# Mutating a nanobody against a bacterial P-II family nitrogen regulator

The target is a P-II family nitrogen regulator from bacteria.

Target sequence: MASSENPEAAAPAPDTDLWMVVAIIQPFRLDAVTLALEAIGGFGGMTVSDCRGFGRGKVAARLAGGPRDGDRREGTDVVDFKTKTRIDIAVAGRDQADLVVETVARAAHTGRLGDGKIFLFPLARAVRVRTSEEDERAL

Starting nanobody (VHH), numbered sequentially along the chain: EVQLVESGGGVVQPGGSLRLSCVASRIDIGKYSFAWYRQTPGNQRDWLATISPKGNTAYADSVKGRFTVSRDNAKNTVYLQMNSLRPEDTALYYCRDVFLGYWGQGTLVTVSS

Co-folded model of the target and the binder:
């Protein structure tokens, strides 16, 4: 039954103990996050991207804004994407990954709408392009 | 002003153990991550271990399995238990508040015969 027709049971994601942390944060918090990550040690680097996000922020933020507040009707409103910063951090070891997540969350926190989100993904494989080193050695 | 005071350093033979303490004042260690570093003359400070407010820990490969970071929030103190010490562990050891970036003064550990 499960052993013959369950392909996930036969080939689960490799247990590399490699993780990708993806954080979507407010751009002005990038410097604080970067400093905090550098200070925890064991940090191999990060990739930073500019992006835009749509949040489901409360009407209060809309009421403080300009002419678009009256246009936020369902089906007819223009979506107003907000500038965000995306940070990608590959990490070996779940303990290090959890530390990175906590560090980013604390450093990016303001307590207001739009603080962002952090996601943690298992990685099946990592390869350093220059050397062909794999997995932990690629990081 | 935040103050971090390391203690517990000394001279120990290879294979020995020491426990370092970092007593913090004017900062609640339960709210911030703290890290241990060490430094030999002429070199950058090397990261060793970090402990977060939630108790998440991480270690440098060179000390994993030999060193343990912990804390006692009631005493506002962070610890580094160092076991199976080797001559290459000889260094000045520092405690650091990760988020605010404050450093302690350091405590010297010498591992020699």
């Amino acid at each position: 039954m499960a052993s013959s027709e369950n392909p996930e049971a036969a080939a689960p994601a490799p247990d590399t103990d490699l993780w990708m942390v993806v954080a979507i944060i407010q751009p002005f918090r990038l410097d604080a996050v970067t400093l905090a990550l550098e200070a925890i040690g064991g940090f191999g680097g990060m990739t930073v991207s500019d992006c835009r996000g749509f949040g489901r922020g409360k009407v209060a933020a809309r009421l403080a804004g300009g002419p678009r507040d009256g246009d936020r009707r369902e089906g007819t409103d223009v979506v107003d994407f907000k500038t965000k910063t995306r940070i990608d951090i590959a990490v070996a070891g779940r303990d290090q990954a959890d530390l990175v997540v906590e560090t980013v969350a604390r450093a990016a926190h303001t307590g207001r709408l739009g603080d962002g989100k952090i996601f943690l993904f298992p990685l099946a494989r990592a390869v350093r392009v220059r050397t062909s080193e794999e997995d932990e050695r690629a990081l | 002003e935040v103050q971090l005071v390391e203690s517990g350093g000394g001279v120990v033979q290879p294979g020995g153990s020491l426990r370092l303490s970092c007593v913090a004042s004017r900062i609640d260690i339960g709210k911030y991550s703290f890290a241990w570093y060490r430094q030999t003359p002429g070199n950058q400070r090397d990261w060793l271990a970090t402990i977060s407010p939630k108790g998440n820990t991480a270690y440098a490969d060179s000390v994993k399995g030999r060193f343990t970071v912990s804390r006692d929030n009631a005493k506002n103190t962070v610890y580094l238990q160092m076991n199976s010490l080797r001559p290459e562990d000889t260094a000045l050891y520092y405690c650091r508040d990760v988020f605010l970036g404050y450093w302690g003064q350091g405590t010297l550990v010498t591992v020699s015969s």

Every structure and every effect on binding described here is predicted by computation, not measured.

## CDR2 and the neighbouring loops

The first candidate, p.Thr50Val + p.Ser52Ala, would on this prediction make binding weaker than in the starting design, the running best for now. Both mutations remove a hydroxyl from the binder's CDR2, its second complementarity-determining region. Neither design can be placed reliably on the target, so no particular lost contact can be blamed.

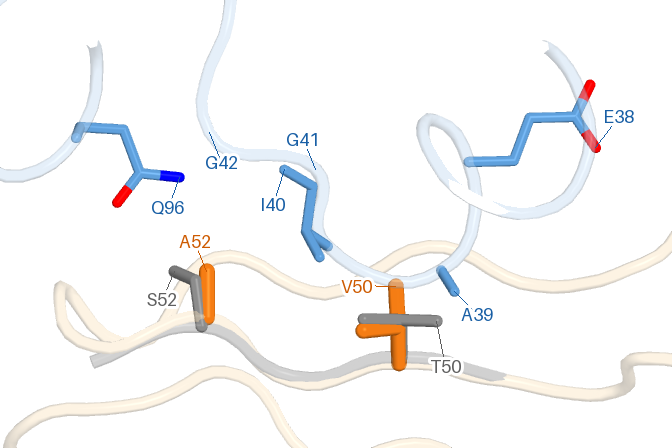
Close-up of p.Thr50Val + p.Ser52Ala, with the old binder overlaid on the new pose, old side chains gray, new ones orange, and target residues including Ala39, Ile40 and Gln96 blue. Dashes in these pictures mark polar contacts in a single prediction; the discussion ignores those that don't recur across predictions.

The p.Asn56Ala variant shows reduced predicted binding. It trims a polar CDR2 amide to a methyl group. The position may need more side chain than alanine offers, though the pose is uncertain both before and after.

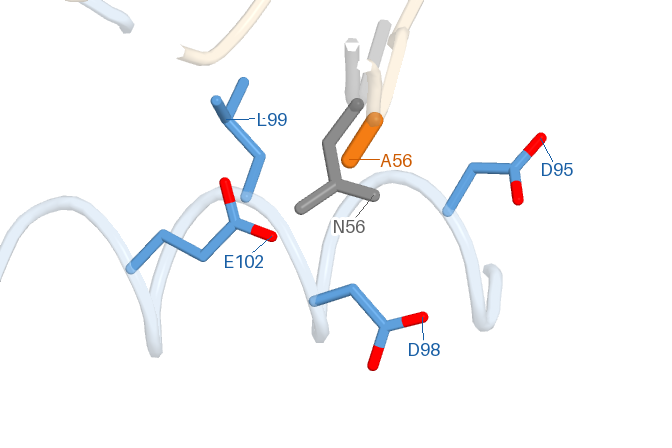
Binder p.Asn56Ala with target Asp95, Asp98, Leu99 and Glu102.

With p.Ser52Gln, computed binding deteriorates versus the running best. Glutamine keeps this CDR2 position polar but reaches farther than serine. Polarity alone therefore seems insufficient, although there are no dependable contacts to show why.

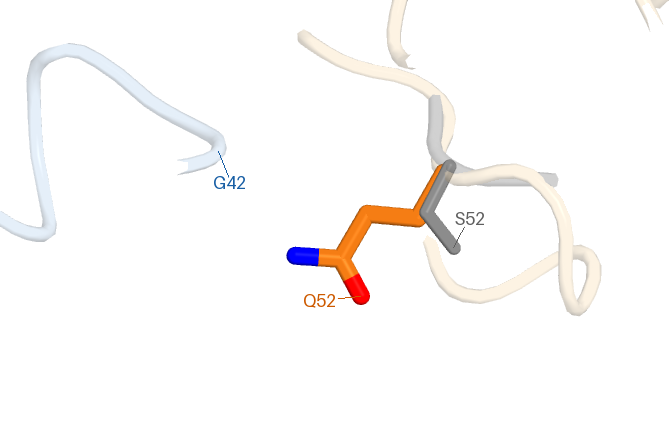
Binder p.Ser52Gln with target Gly42, the old binder overlaid on the new pose.

If p.Lys54Thr + p.Val98Met is tested, it is expected to come out behind the running best. The binder loses a positive charge in CDR2 and gains a longer hydrophobic side chain in CDR3. The pose stays unresolved, and the two effects cannot be separated.

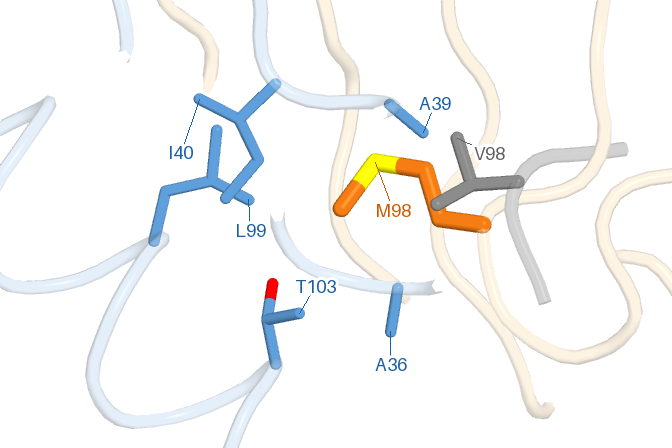
Binder p.Val98Met with target Ala36, Ala39, Ile40, Leu99 and Thr103.

The binder is next altered by p.Thr50Tyr + p.Asn56Arg, and its modelled grip loosens. Both CDR2 side chains grow, one into an aromatic ring and the other into a long cation. Crowding is conceivable, but no trustworthy pose supports that reading.

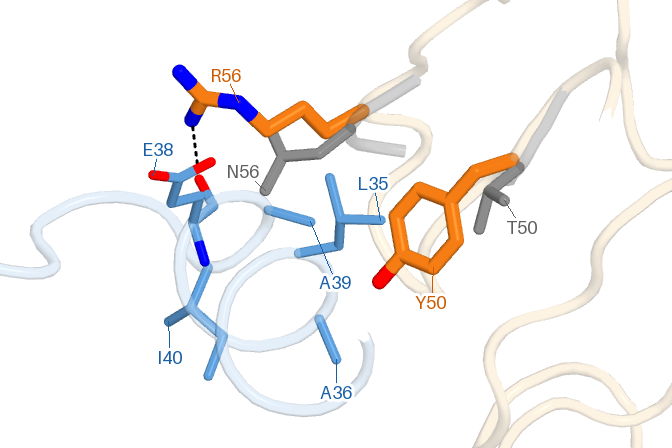
Binder p.Thr50Tyr + p.Asn56Arg with target Leu35, Glu38 and Ile40, the old binder overlaid on the new pose.

For p.Ala35Lys, the predicted verdict is destabilizing for binding. A small side chain at the end of the binder's CDR1 becomes long and charged. Lysine is costly to bury without a partner, but whether that happens here is unclear, since the binder's placement remains doubtful.

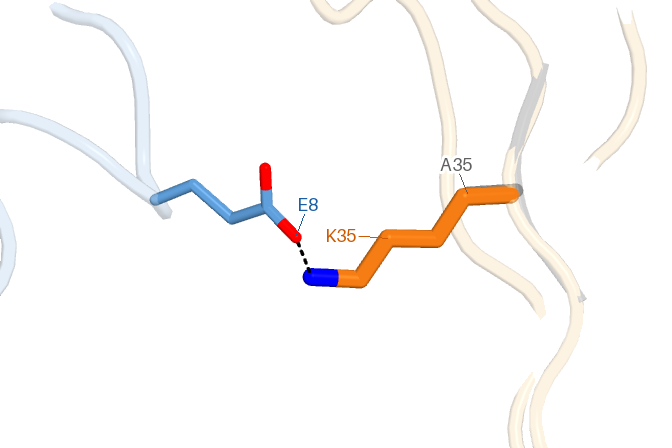
Binder p.Ala35Lys with target Glu8, the old binder overlaid on the new pose.

On this prediction, p.Pro53Asp would make binding weaker. Replacing proline frees the CDR2 backbone, while aspartate adds a negative charge. Neither design gives contacts firm enough to explain the result.

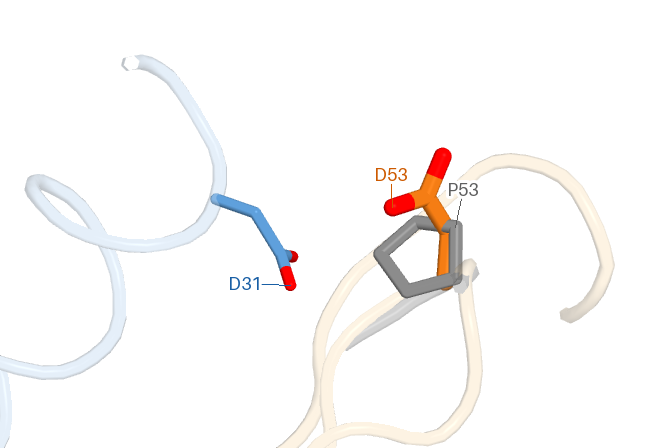
Binder p.Pro53Asp with target Asp31, the old binder overlaid on the new pose.

The p.Lys54Arg variant shows reduced binding in the model. This CDR2 mutation keeps the positive charge but exchanges an amine for a broad, flat guanidinium group. Even a conservative exchange can matter, though the unsettled pose leaves the cause open.

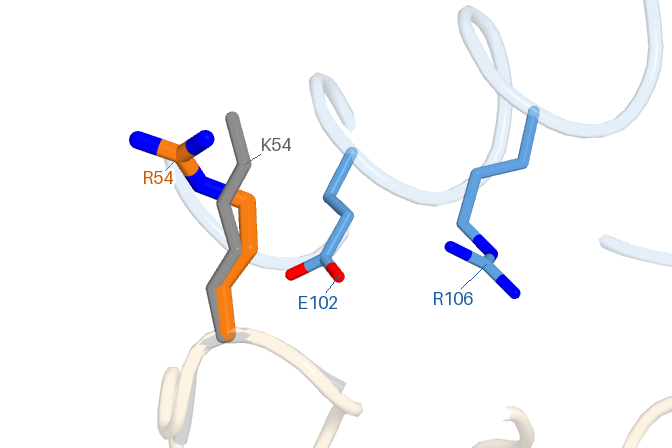
Binder p.Lys54Arg with target Glu102 and Arg106.

With p.Pro53Arg, predicted binding deteriorates versus the running best, again without a reliable pose. Both charge signs have now fared worse than proline, which suggests that this CDR2 position prefers a nonpolar residue. The starting design remains the running best.

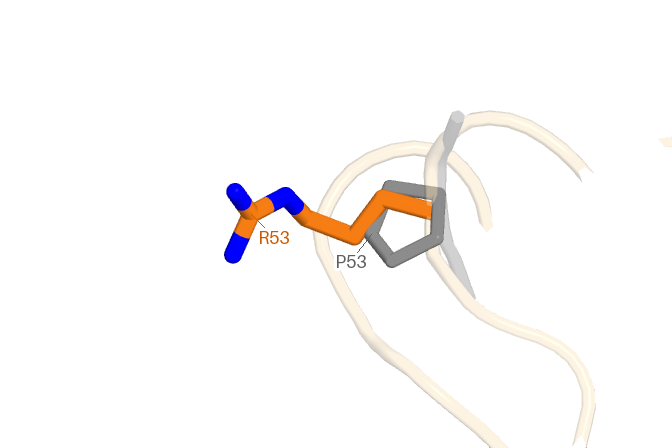
Binder p.Pro53Arg, the old binder overlaid on the new pose, with no target residue near enough to draw.

If p.Asn56Tyr is tested, it is expected to come out ahead of the running best. The binder now takes a well-defined position, with Tyr56 of CDR2 resting against Asp98 and Leu99 on a target helix. The ring plausibly supplies a broad packing surface that asparagine and alanine lack, while its hydroxyl suits a partly polar setting. This mutation is carried forward.

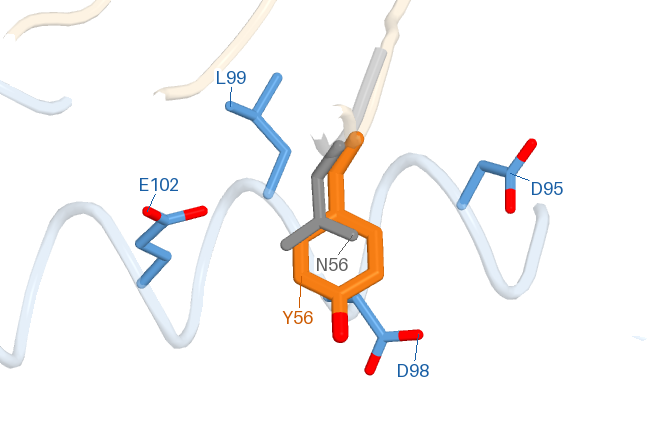
Binder p.Asn56Tyr with target Asp95, Asp98, Leu99 and Glu102.

## Along the target helix from Asp95 to Arg106

The binder is altered by p.Tyr32Asp + p.Ser52Tyr, and its predicted grip loosens greatly. In the running best, Tyr32 of CDR1 makes no consistent target contact, while Ser52 of CDR2 hydrogen-bonds to target Glu102. The candidate has no dependable pose. A bulky tyrosine probably cannot reproduce serine's close hydrogen bond, which would also fit the earlier alanine and glutamine results. The CDR1 mutation may contribute too, since a residue can support its loop without touching the target.

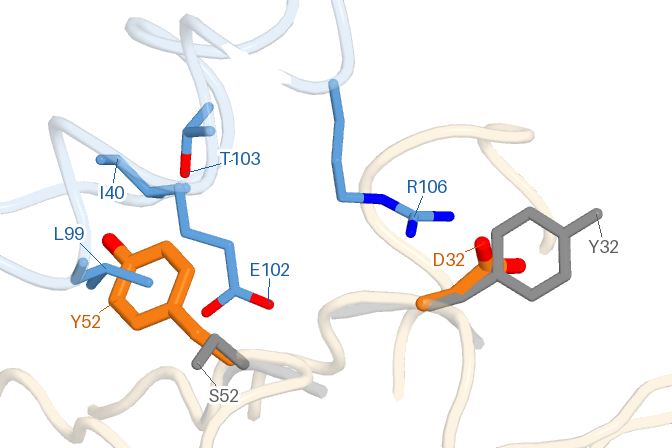
Binder p.Tyr32Asp + p.Ser52Tyr, overlaid on the earlier design's pose, with target Ile40, Leu99, Glu102 and Arg106.

For p.Thr57Val, the computed verdict is destabilizing for binding. Thr57 of CDR2 only grazes target Asp95 and Gln96, yet with valine the placement becomes uncertain. The two side chains have nearly the same shape, so the hydroxyl may matter for solvation or loop structure. Such light contacts do not explain the loss on their own.

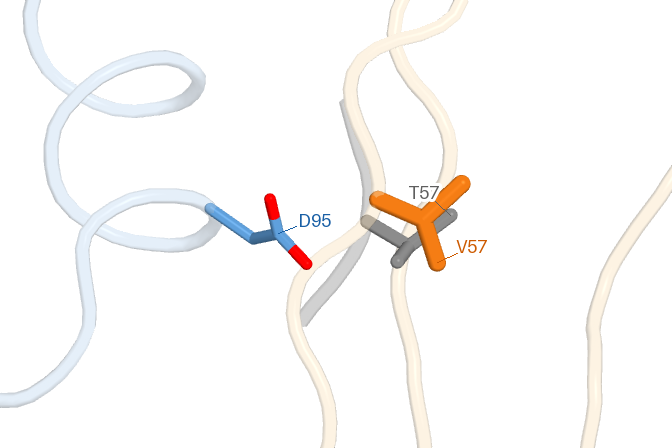
Binder p.Thr57Val with target Asp95.

On this prediction, p.Pro53Ile + p.Ala58Gly would make binding much stronger. In CDR2, Pro53 lies against target Glu102 and Arg106. Ile53 keeps the packing against Arg106 and forms a backbone hydrogen bond to Glu102. Proline has no backbone NH to donate, so replacing it may allow this bond. Aspartate and arginine also have that NH but fare worse in the starting design, so the side chain or the other mutations probably matter as well.

Binder Ala58 sits against target Gln96, whereas Gly58 only brushes Gln96 and Leu99, perhaps giving the binder room to settle. Elsewhere, binder Arg96 gains packing with target Ala39, binder Val98 with target Ala36, and binder Phe99 with target Arg106. Neither mutation can be credited alone, and both join Tyr56 in the running best.

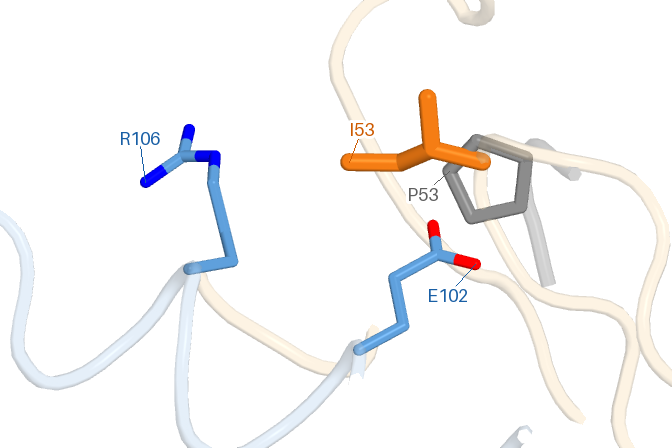
Binder p.Pro53Ile with target Glu102 and Arg106.

The p.Tyr56Arg + p.Gly58Leu variant shows sharply reduced predicted binding. It removes the CDR2 ring that now covers target Asp98, Leu99 and Glu102, and adds bulk where glycine just reaches target Gln96 and Leu99. No reliable pose remains. Arginine might look suited to the nearby acids, but lost aromatic packing, crowding by leucine, or both may outweigh any attraction.

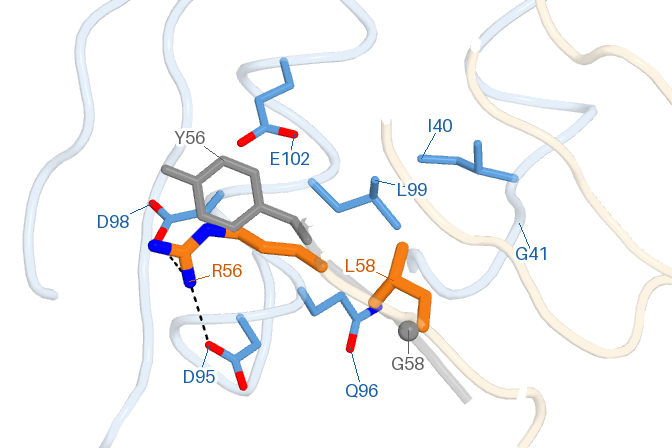
Binder p.Tyr56Arg + p.Gly58Leu with target Ile40, Gln96, Asp98, Leu99 and Glu102.

## The target surface between Ile40 and Arg106

With p.Ser33Phe, modelled binding improves over the running best. Ser33 of CDR1 makes only glancing contact with target Glu102, whereas Phe33 nestles against target Ile40, Leu99, Glu102, Thr103 and Arg106. The ring appears to fill space between two helices, where aliphatic side chains and the carbon stems of charged residues offer nonpolar surface.

The rest of the interface adjusts. Binder Phe99 gains packing with target Ala39 and Ile40, while binder Trp47 stops packing against Ile40. The backbone hydrogen bond from binder Lys31 to target Arg106 disappears, as does the bond from binder Tyr37 to the backbone of target Ala39. The new packing seems to outweigh these losses, and Phe33 is carried forward.

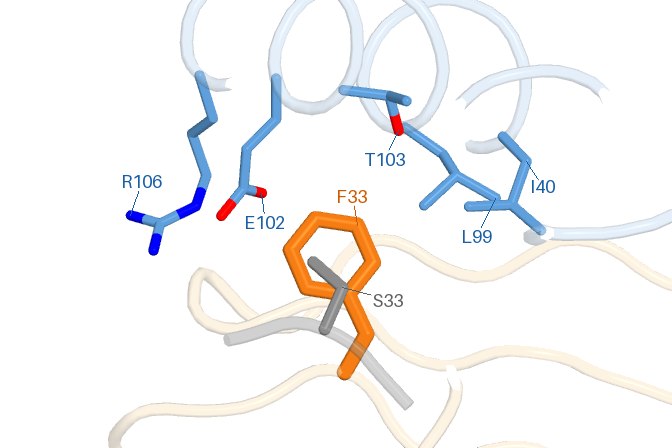
Binder p.Ser33Phe with target Ile40, Leu99, Glu102, Thr103 and Arg106.

If p.Phe33Tyr + p.Ser52Val is tested, it is expected to come out far behind the running best. One mutation adds a hydroxyl to the CDR1 ring packed beside target Ile40 and Leu99. The other removes the CDR2 hydroxyl that bonds to target Glu102, and the candidate can no longer be placed with confidence. Every candidate replacing binder Ser52 has fared worse, which points to that bond, but burying tyrosine's hydroxyl could also be costly.

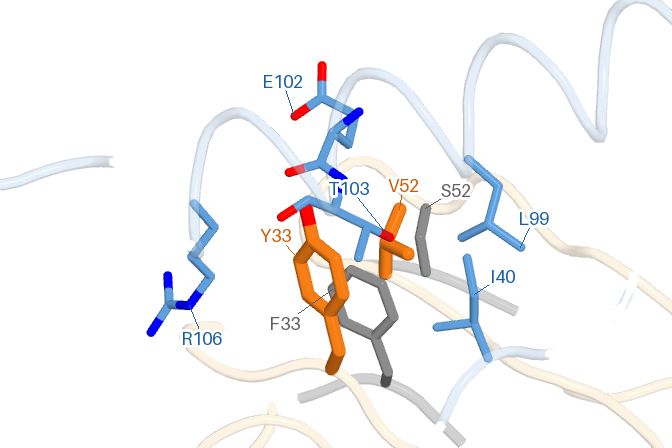
Binder p.Phe33Tyr + p.Ser52Val with target Ile40, Leu99, Glu102, Thr103 and Arg106.

The binder is altered by p.Ile53Leu, and its computed grip loosens. Leucine keeps the CDR2 backbone hydrogen bond to target Glu102 but loses isoleucine's packing against target Arg106. Binder Phe33 loses its packing with target Ile40, and binder Phe99 trades target Ala39 and Ile40 for Arg106. Binder Tyr37 regains its bond to the target Ala39 backbone and binder Trp47 its packing with target Ile40, apparently without making up the difference. Leucine and isoleucine are isomers, so the position of the branch probably affects how the binder seats.

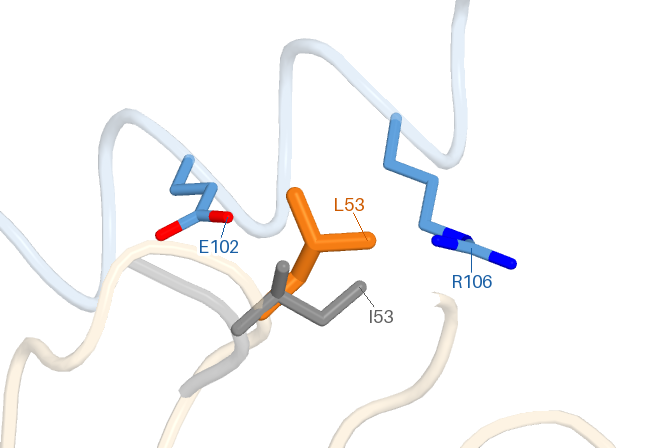
Binder p.Ile53Leu with target Glu102 and Arg106.

## The interface as a whole

The best design overall carries p.Ser33Phe + p.Pro53Ile + p.Asn56Tyr + p.Ala58Gly. It is predicted to bind far better than the starting nanobody, and its interface is modelled with confidence.

Final sequence: EVQLVESGGGVVQPGGSLRLSCVASRIDIGKYFFAWYRQTPGNQRDWLATISIKGYTGYADSVKGRFTVSRDNAKNTVYLQMNSLRPEDTALYYCRDVFLGYWGQGTLVTVSS

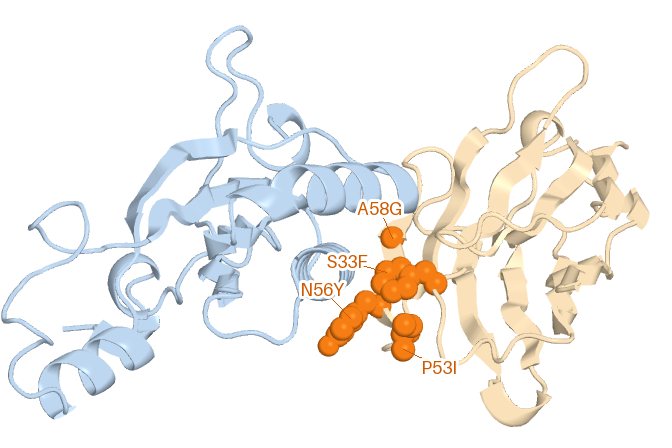
The final complex, with the target pale blue, the binder pale orange and side chains that differ from the start as orange spheres.

The predictions favor a binder that covers the nonpolar surface around target Ile40 and Leu99 with aromatic rings: phenylalanine at binder position 33, between the helices, and tyrosine at 56, beside target Asp98 and Leu99. In CDR3, Val98 and Phe99 extend this cover over target Ala39 and Ile40, with Phe99 also reaching Ala36. Binder Thr50 and framework Trp47 hydrogen-bond to the backbone of target Ile40, and Trp47 lies against the target loop at Gly41 and Gly42.

Target Glu102 is the polar anchor, accepting hydrogen bonds from binder Ser52 and the backbones of binder Ile53 and Lys54. Along CDR2, the predictions favor keeping serine at 52, lysine at 54 and threonine at 57, and pairing isoleucine at 53 with glycine at 58.

They disfavor charge or leucine at binder position 53, lysine at 35 and alanine at 56. Tyrosine at 33, arginine at 56, leucine at 58 and replacements for Thr50 also look unfavorable, though each appears only alongside another mutation. Binder Asp61 remains close to the like charge of target Glu136, a possible repulsion that none of these candidates tests.